# Mutating a nanobody at a helical surface of RnpM

The target was RnpM, an RNase P modulator from Adlercreutzia. The site lay mainly on two helices in its C-terminal half, where small and nonpolar residues sat among charged ones.

Target sequence: MPIQTNKRQRTCISCGATREKGGLFRIVRPAEGPVAFDGSGRRSGRGAYVCSGACLAAARKTRKLERALRCKVTDEDYDRVLRELALAEASEQNEE

The binder was a 112-residue nanobody that began as: EVQLVESGGGLVQAGGSLRLSCVASGITLSDNFLAWYRQPPGNERDWVATIVESIILYADSVKGRFTVSRDNAKNTLYLQMNSLEPEDTATYYCWDSNAKIWGQGTLVTVSS

Co-folded model of the target and the binder:
């Protein structure tokens, strides 16, 4: 059976690709604390989605993450989130 | 056909150095999100380092000892490994996140 349990789709802020929610990495602006990678996809707060670390890095150059989350995103925040994405990508590759 | 091919692995004594290469064909590495991973014998593949544009990140276990770099003219990603320890023994793989491809791996064995 095709995966149709969540019909809502999300768009990568960097490349514009549209995927089911589980096919993208979510970055969240929580009510308190810094912008963070949302591994569960269920953290409360405004979300933005990217296909990969490559898409996040491209979004950094054009400040698309700041626009999507409507907040300042420091270089430290980008580095932290990129590191978290690299680890998440590694986990997905090992499960393949 | 699109390929990543690692080379430069081998047997080295603890404290030694090796330089790994990852040559791409069929794609251009340029500013791609590139990473090195390693798989120790009998273990899962571990992240080592990432380079994307000017951003370079390292796993804590290799920070200060390993250096990643890229030569766009040769379409090659490098990993300079210094102060090697037996725990660095693994098959090393390069990964291009933009193209979603792995290399075939190159074996590094560090003897005490």

All structures and effects on binding were computed rather than measured. Numbering is sequential along each chain and follows no antibody scheme.

Initially, binder Phe33 in the CDR1 loop lay against target Gly53 and Ala54, CDR2 spanned both helices, and framework Tyr37 and Trp47 met target Ala90. Each step mutated the best binder so far, called the parent sequence, and was compared with it.

## The loops facing the two helices

Step 1 combined Glu53Phe in CDR2 with Ser97Ile in CDR3. Glu53 had formed a salt bridge with target Lys61, while Ser97 had grazed target Ser52, Ala54 and Glu89. With both in place, the binder was predicted to underperform the parent sequence. No reliable pose emerged. Losing the charge pair may have mattered, but neither mutation was tested alone.

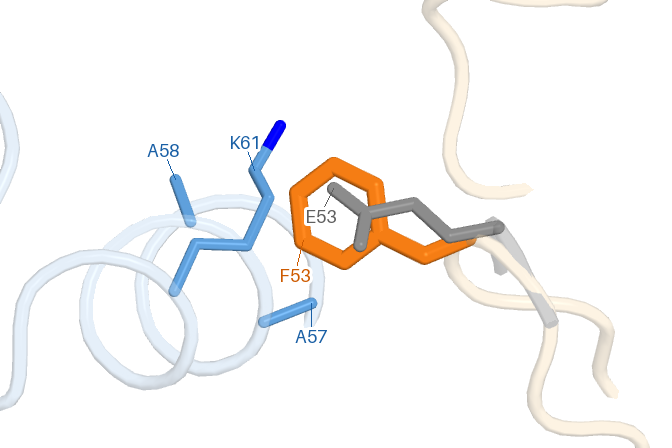
Glu53Phe overlaid on the earlier pose near target Ala57, Ala58 and Lys61, with the old side chain gray, the new one orange and target residues blue. These views use one predicted model apiece and draw its polar contacts as dashes; the text goes by what most predictions agree on, which may be fewer bonds.

Step 2 paired Phe33Tyr with Val52Phe in CDR2. Phe33 had rested on target Gly53 and Ala54, and Val52 on target Ala57. For predicted binding, the pair was about neutral, and it was not kept. Both residues retained their partners, with Tyr33 adding target Ala57 and Phe52 adding target Ala58. This pose apparently accommodated the extra bulk without profiting from it.

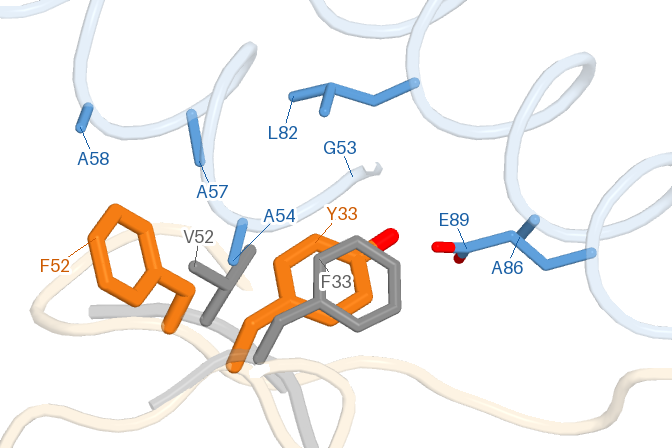
Phe33Tyr and Val52Phe among target Gly53, Ala54, Ala57 and Ala58.

Step 3 made Ser97Asn, at the serine bordering target Ser52, Ala54 and Glu89. Modelled binding held roughly steady, so serine stayed. Asn97 hydrogen-bonded to target Ser52, Glu89 and the Ala54 backbone, perhaps only repaying the cost of removing water from these polar groups.

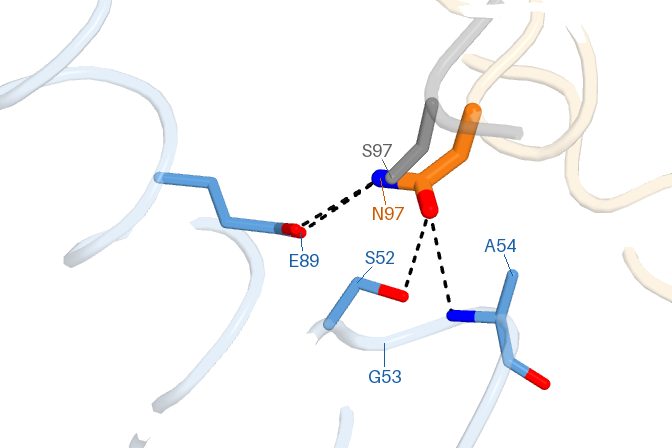
Ser97Asn beside target Ser52, Gly53, Ala54 and Glu89.

Step 4 joined Ile55Val in CDR2 to Ser97Ile. Ile55 had contacted target Arg60 and Leu82, whereas Ser97 had made only glancing contact. Applied to the parent sequence, the pair disfavored predicted binding. The variant could not be placed with confidence. Valine may have been too short, although Ser97Ile, shared with step 1, was also a plausible cause.

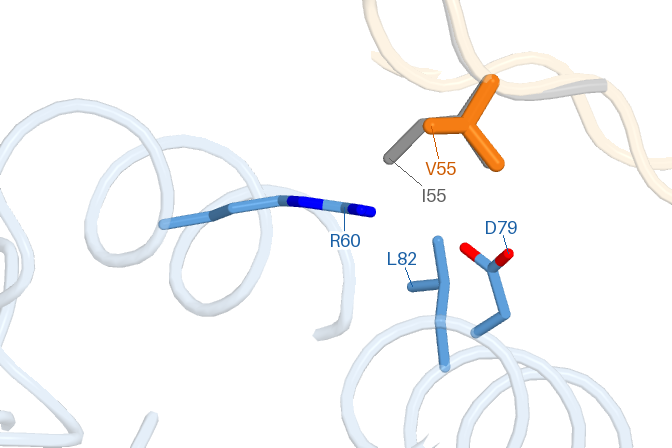
Ile55Val overlaid on the earlier pose near target Arg60, Asp79 and Leu82.

Step 5 introduced Phe33Asn, replacing the ring that covered target Gly53 and Ala54. The computed interface was worse than that of the parent sequence, and its geometry was uncertain. The strongly polar amide probably offered too little nonpolar surface for this patch.

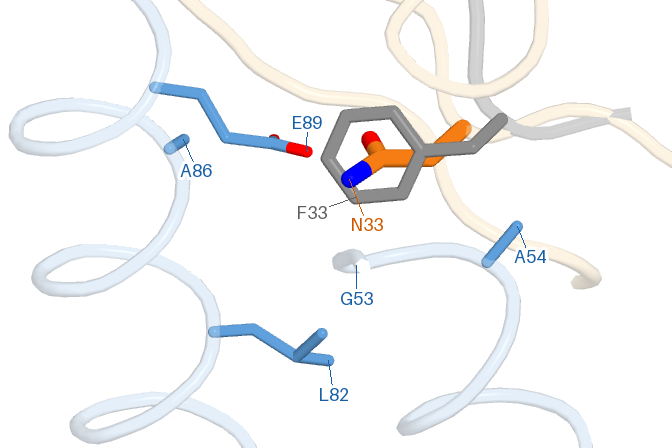
Phe33Asn with target Gly53, Ala54, Leu82, Ala86 and Glu89.

Step 6 combined Tyr58Lys in CDR2 with Ser97Thr. The Tyr58 backbone had hydrogen-bonded to target Arg83, and Ser97 had sat at the rim of the site. With these in place, the binder was expected to bind less well than the parent sequence. No dependable pose was found. Lysine might have been repelled by the arginine, but its effect could not be separated from the threonine's.

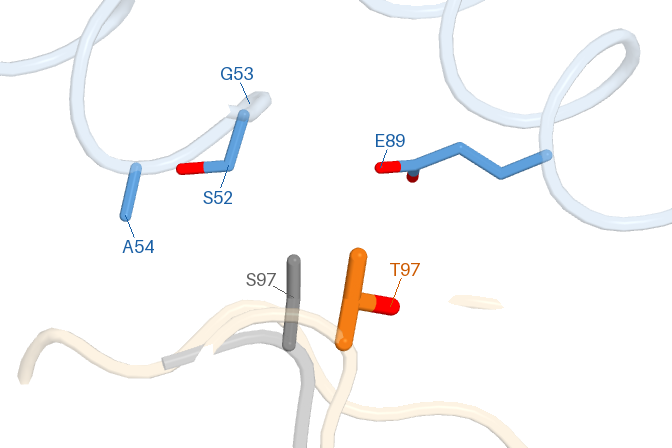
Ser97Thr beside target Ser52, Gly53, Ala54 and Glu89.

## CDR2 and its neighbors

Step 7 made Ile55Leu, reshaping the side chain that lay against target Arg60 and Leu82. For predicted binding, it was beneficial, and the variant became the parent sequence. Leu55 contacted target Leu82 and Arg83. Binder Phe33, Tyr37 and Val52 reached target Ala86, Gln93 and Leu82, respectively, while binder Glu53 lost target Lys61 and binder Arg45 lost its backbone hydrogen bond to target Asn94. Moving the branch one carbon outward seemingly let the binder settle differently.

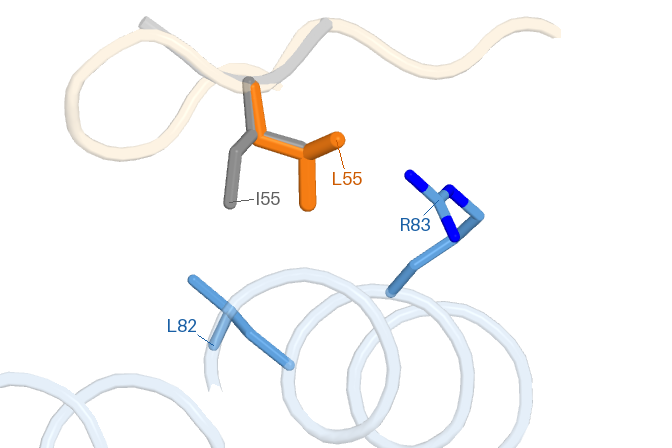
Ile55Leu near target Leu82 and Arg83, with the old binder overlaid on the new pose.

Step 8 paired Phe33Thr with Glu53Asp. Phe33 had by then touched target Gly53, Ala54, Ala86 and Glu89, and Glu53 had formed a salt bridge with target Arg60. Modelled binding improved, and both were carried forward. Thr33 hydrogen-bonded to the backbone of target Ala54. Asp53 lay against target Ala57, restored the salt bridge to target Lys61 and hydrogen-bonded to target Tyr78. Binder Tyr37 also gained a hydrogen bond to the target Ala90 backbone. The shorter side chains may have placed their polar groups better, with threonine, unlike asparagine, also offering a methyl group. Their separate contributions were unknown.

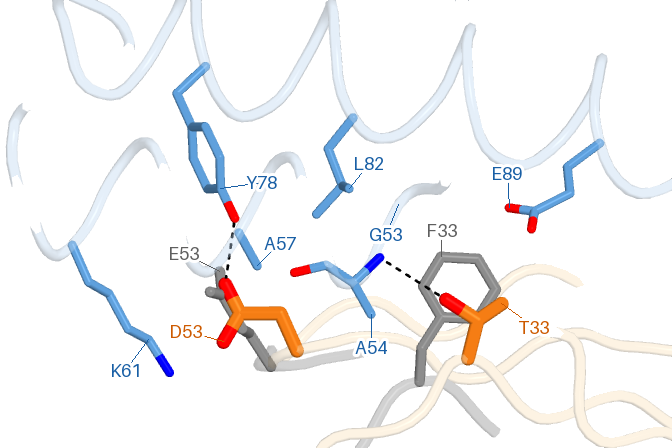
Phe33Thr and Glu53Asp among target Ala54, Ala57, Lys61 and Tyr78.

Step 9 introduced Thr50Val and Ile56Thr in CDR2. Thr50 had brushed target Ala86 and Ala90, and Ile56 had lacked a consistent partner. Applied to the parent sequence, the pair favored predicted binding and was retained. Val50 only skimmed target Ala90, and Thr56 made no lasting contact. Elsewhere, binder Thr33 and Trp95 gained packing against target Glu89, as did binder Tyr37 against target Ala90, while binder Ser97 lost a hydrogen bond to that glutamate. The benefit was possibly indirect.

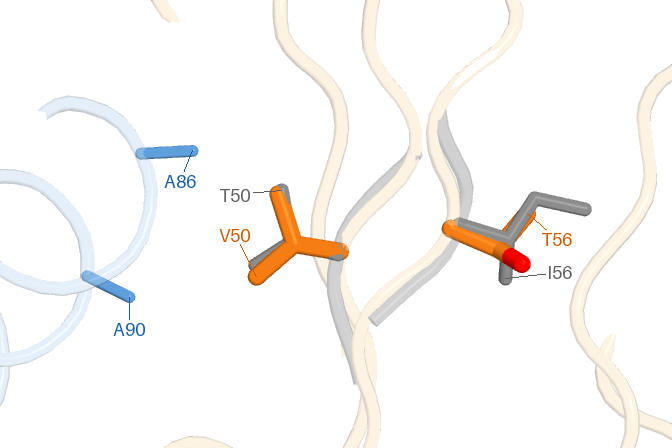
Thr50Val and Ile56Thr with target Ala86 and Ala90.

## The loops around target Gly53, Ala54 and Ala86

Step 10 made Asp96Gly at a CDR3 position with no persistent target contact. The computed interface was better than that of the parent sequence, and glycine was adopted. Gly96 had no regular partner either, but binder Thr33 gained a hydrogen bond to the target Gly53 backbone, and binder Val52 reached target Ala54. Direct contacts did not explain the gain; greater backbone freedom or removal of a charge might have.

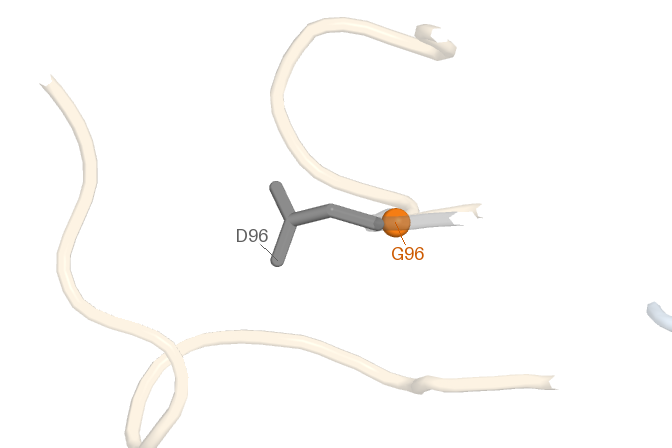
Asp96Gly, with no target residue close enough to be drawn.

Step 11 combined Asn32Phe in CDR1 with Val52Trp. Asn32 had lightly touched target Ala54, and Val52 had nestled against target Gly53, Ala54 and Leu82. With both in place, the binder was predicted to fall far short of the parent sequence. Its placement was unresolved. Phenylalanine had been tolerated at position 52 in step 2, but the since-shifted interface may have left no room for tryptophan.

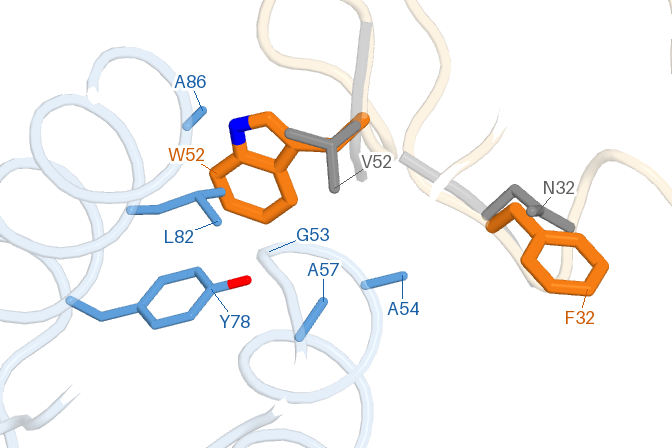
Val52Trp and Asn32Phe overlaid on the earlier pose near target Gly53, Ala54, Tyr78 and Leu82.

Step 12 paired Asn32Thr with Val50Met. Both old residues had made marginal contacts, Asn32 with target Ala54 and Val50 with target Ala86 and Ala90. Modelled binding deteriorated sharply, and no trustworthy pose remained. Methionine may have crowded the helix, though an effect of position 32 could not be excluded.

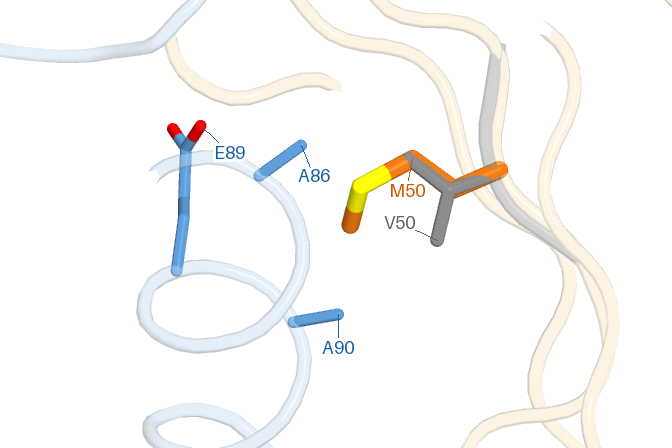
Val50Met overlaid on the earlier pose near target Ala86, Glu89 and Ala90.

## Along the helix from target Leu82 to Gln93

Step 13 made Leu57Asp in CDR2, where leucine had covered target Arg83, Ala86 and Leu87. Applied to the parent sequence, it strongly disfavored predicted binding. Asp57 formed a salt bridge with target Arg83 but left the other two residues, and binder Gln39 and Glu44 lost target Glu95. The new charge pair apparently could not replace the nonpolar packing.

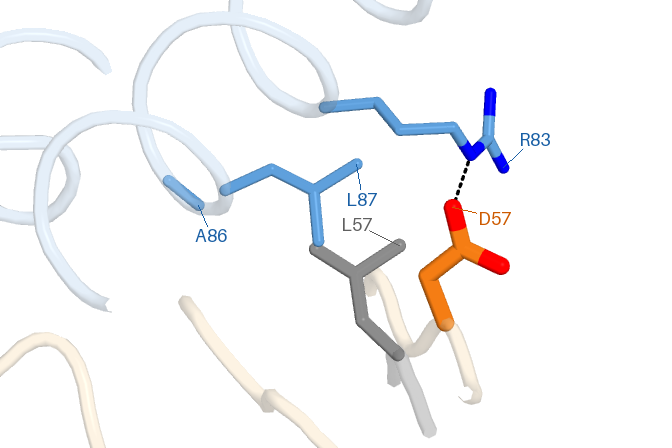
Leu57Asp against target Arg83, Ala86 and Leu87.

Step 14 introduced Val50Trp and Ser97Lys. Val50 had just reached target Ala86 and Ala90, and Ser97 had skirted target Ser52, Ala54 and Glu89. The computed interface was far worse than that of the parent sequence, with no well-defined arrangement. Crowding at position 50 would agree with step 12, but the long, charged lysine could also have interfered.

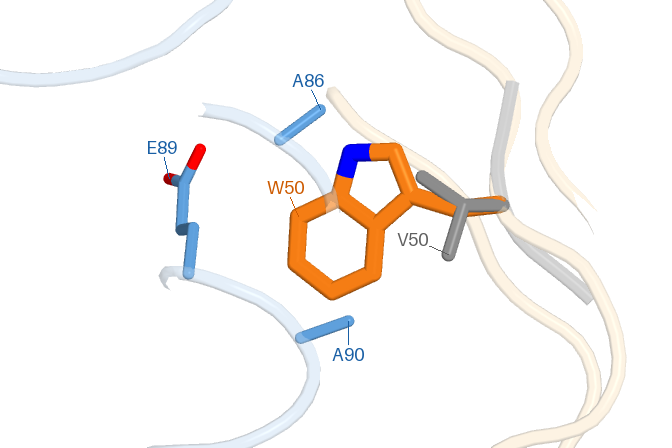
Val50Trp facing target Ala86, Glu89 and Ala90.

Step 15 made Leu55Tyr at the leucine resting on target Leu82 and Arg83. With tyrosine in place, the binder was expected to bind far less well than the parent sequence. Tyr55 touched the same two residues, so the contacts did not explain the loss. A rigid ring may have fitted less closely than leucine.

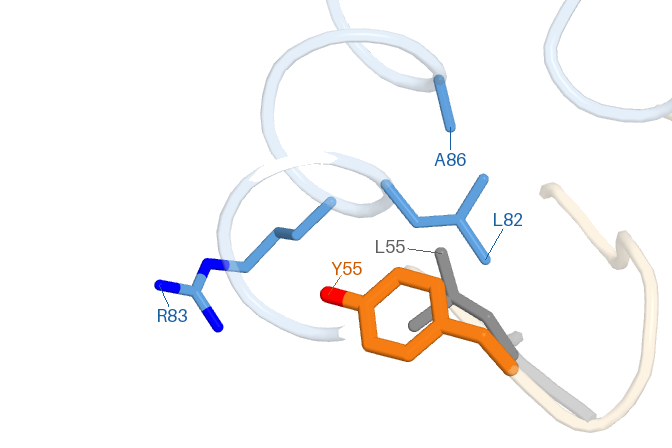
Leu55Tyr against target Leu82, Arg83 and Ala86.

Step 16 combined Val50Met with Val52Tyr. Val50 had grazed target Ala86 and Ala90, while Val52 had sat against target Gly53, Ala54 and Leu82. For predicted binding, the pair was highly detrimental. The new contacts could not be assigned reliably, but the result again suggested limited space at one or both valines.

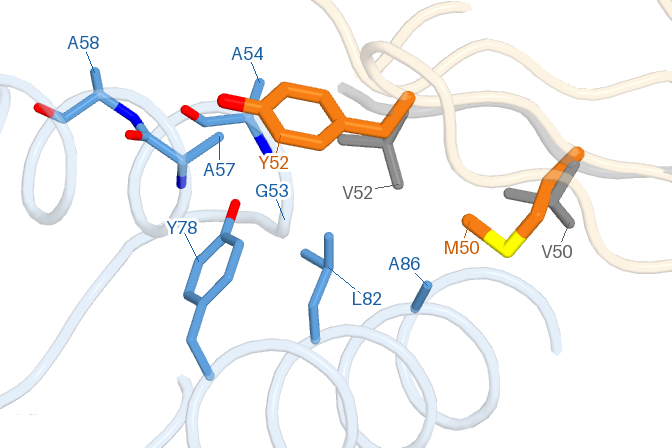
Val52Tyr and Val50Met overlaid on the earlier pose near target Gly53, Ala54, Leu82 and Ala86.

Step 17 made Leu55Gln, again at the contact with target Leu82 and Arg83. Modelled binding fell steeply, and the pose was uncertain. Glutamine is close to leucine in size, so its polar amide was probably a poor partner for the target's leucine.

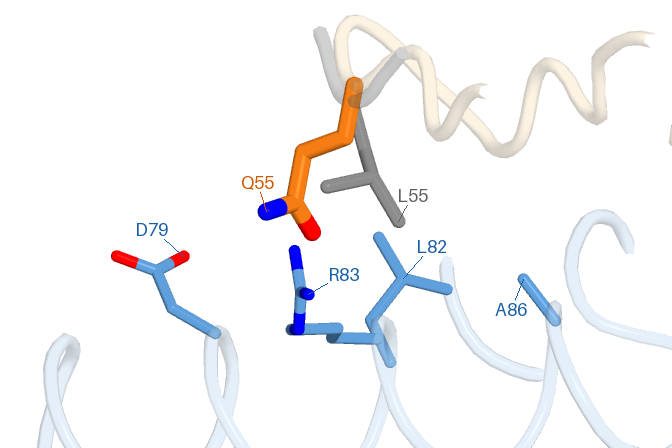
Leu55Gln overlaid on the earlier pose near target Asp79, Leu82, Arg83 and Ala86.

Step 18 introduced Trp95Ile in CDR3, whose ring had lain against target Glu89 and Gln93. Applied to the parent sequence, it greatly weakened predicted binding. Ile95 touched target Ser91 instead, and binder Gln39, Glu44 and Arg45 lost interactions with target Glu95. The broad ring may have supported the end of the helix, positioning the target's tail against the framework.

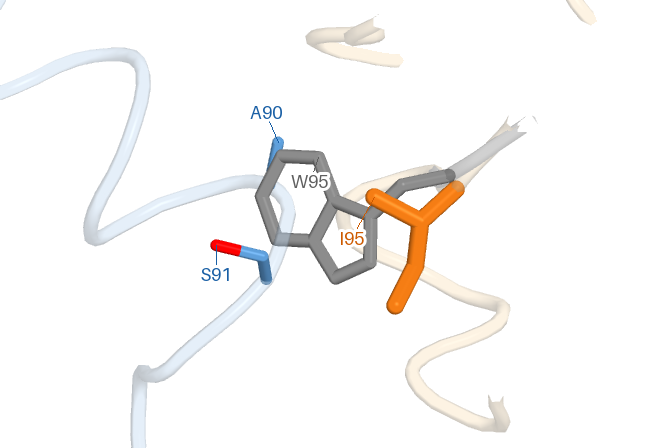
Trp95Ile near target Ala90 and Ser91, with the old binder overlaid on the new pose.

Step 19 paired Asp31Thr in CDR1 with Leu57His. Asp31 had scarcely met target Ala54, whereas Leu57 had spanned target Arg83, Ala86 and Leu87. The computed interface was much poorer than that of the parent sequence, and no convincing pose emerged. Given step 13, losing the leucine was the likelier cause, though it was not isolated here.

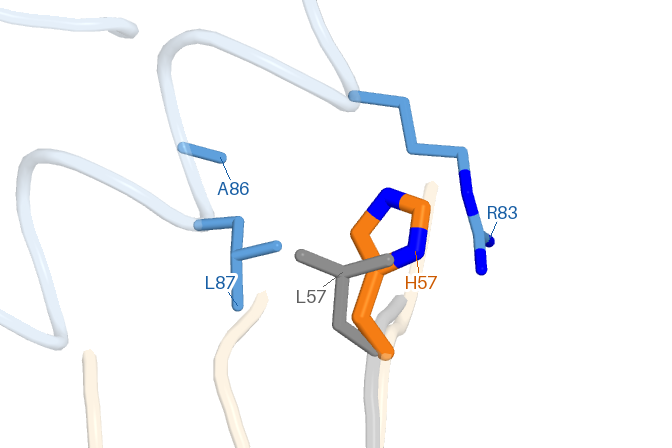
Leu57His overlaid on the earlier pose near target Arg83, Ala86 and Leu87.

## The whole interface

The best design came from step 10 and carried Phe33Thr, Thr50Val, Glu53Asp, Ile55Leu, Ile56Thr and Asp96Gly. Its predicted binding was far better than that of the starting design, and its interface was modelled with confidence.

Final sequence: EVQLVESGGGLVQAGGSLRLSCVASGITLSDNTLAWYRQPPGNERDWVAVIVDSLTLYADSVKGRFTVSRDNAKNTLYLQMNSLEPEDTATYYCWGSNAKIWGQGTLVTVSS

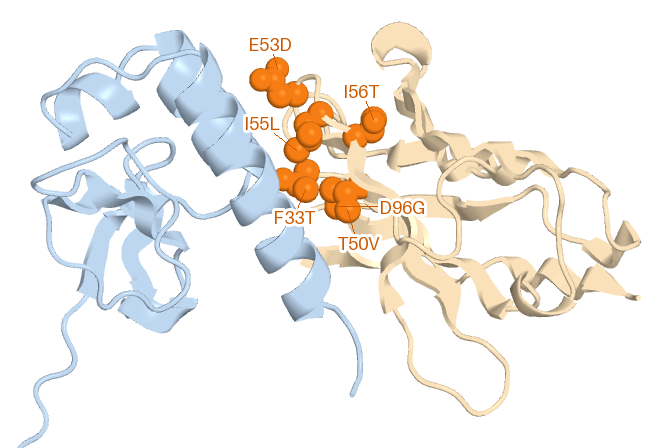
The final complex, with the target pale blue, the binder pale orange and side chains that differ from the start as orange spheres.

The predictions favored an aliphatic core, with binder Leu55 and Leu57 covering target Leu82, Arg83, Ala86 and Leu87, and binder Val52 fitting against target Gly53, Ala54 and Leu82. Beside it they favored short polar side chains, introduced together: binder Thr33 for target Glu89 and the Gly53 and Ala54 backbone, and binder Asp53 for target Lys61 and Tyr78. Binder Gly96 and the Val50 and Thr56 pair were preferred despite little direct contact.

Farther along the helix, a large aromatic residue at binder position 95 suited target Glu89 and Gln93. Framework Tyr37, Trp47 and Trp102 flanked this stretch, while binder Gln39, Glu44 and Arg45 met the acidic tail at target Glu95. These framework positions were never mutated, so their importance was inferred from contacts alone.

The predictions argued against polar or aromatic replacements for the two leucines, even when a salt bridge resulted, and against shrinking binder Trp95 or placing asparagine at position 33. Less certainly, because the evidence came from paired mutations, they disfavored bulk at positions 50 and 52 in the final pose, and branched or charged residues at 97. Overall, they appeared to reward side chains of fitting size and shape more than added contacts.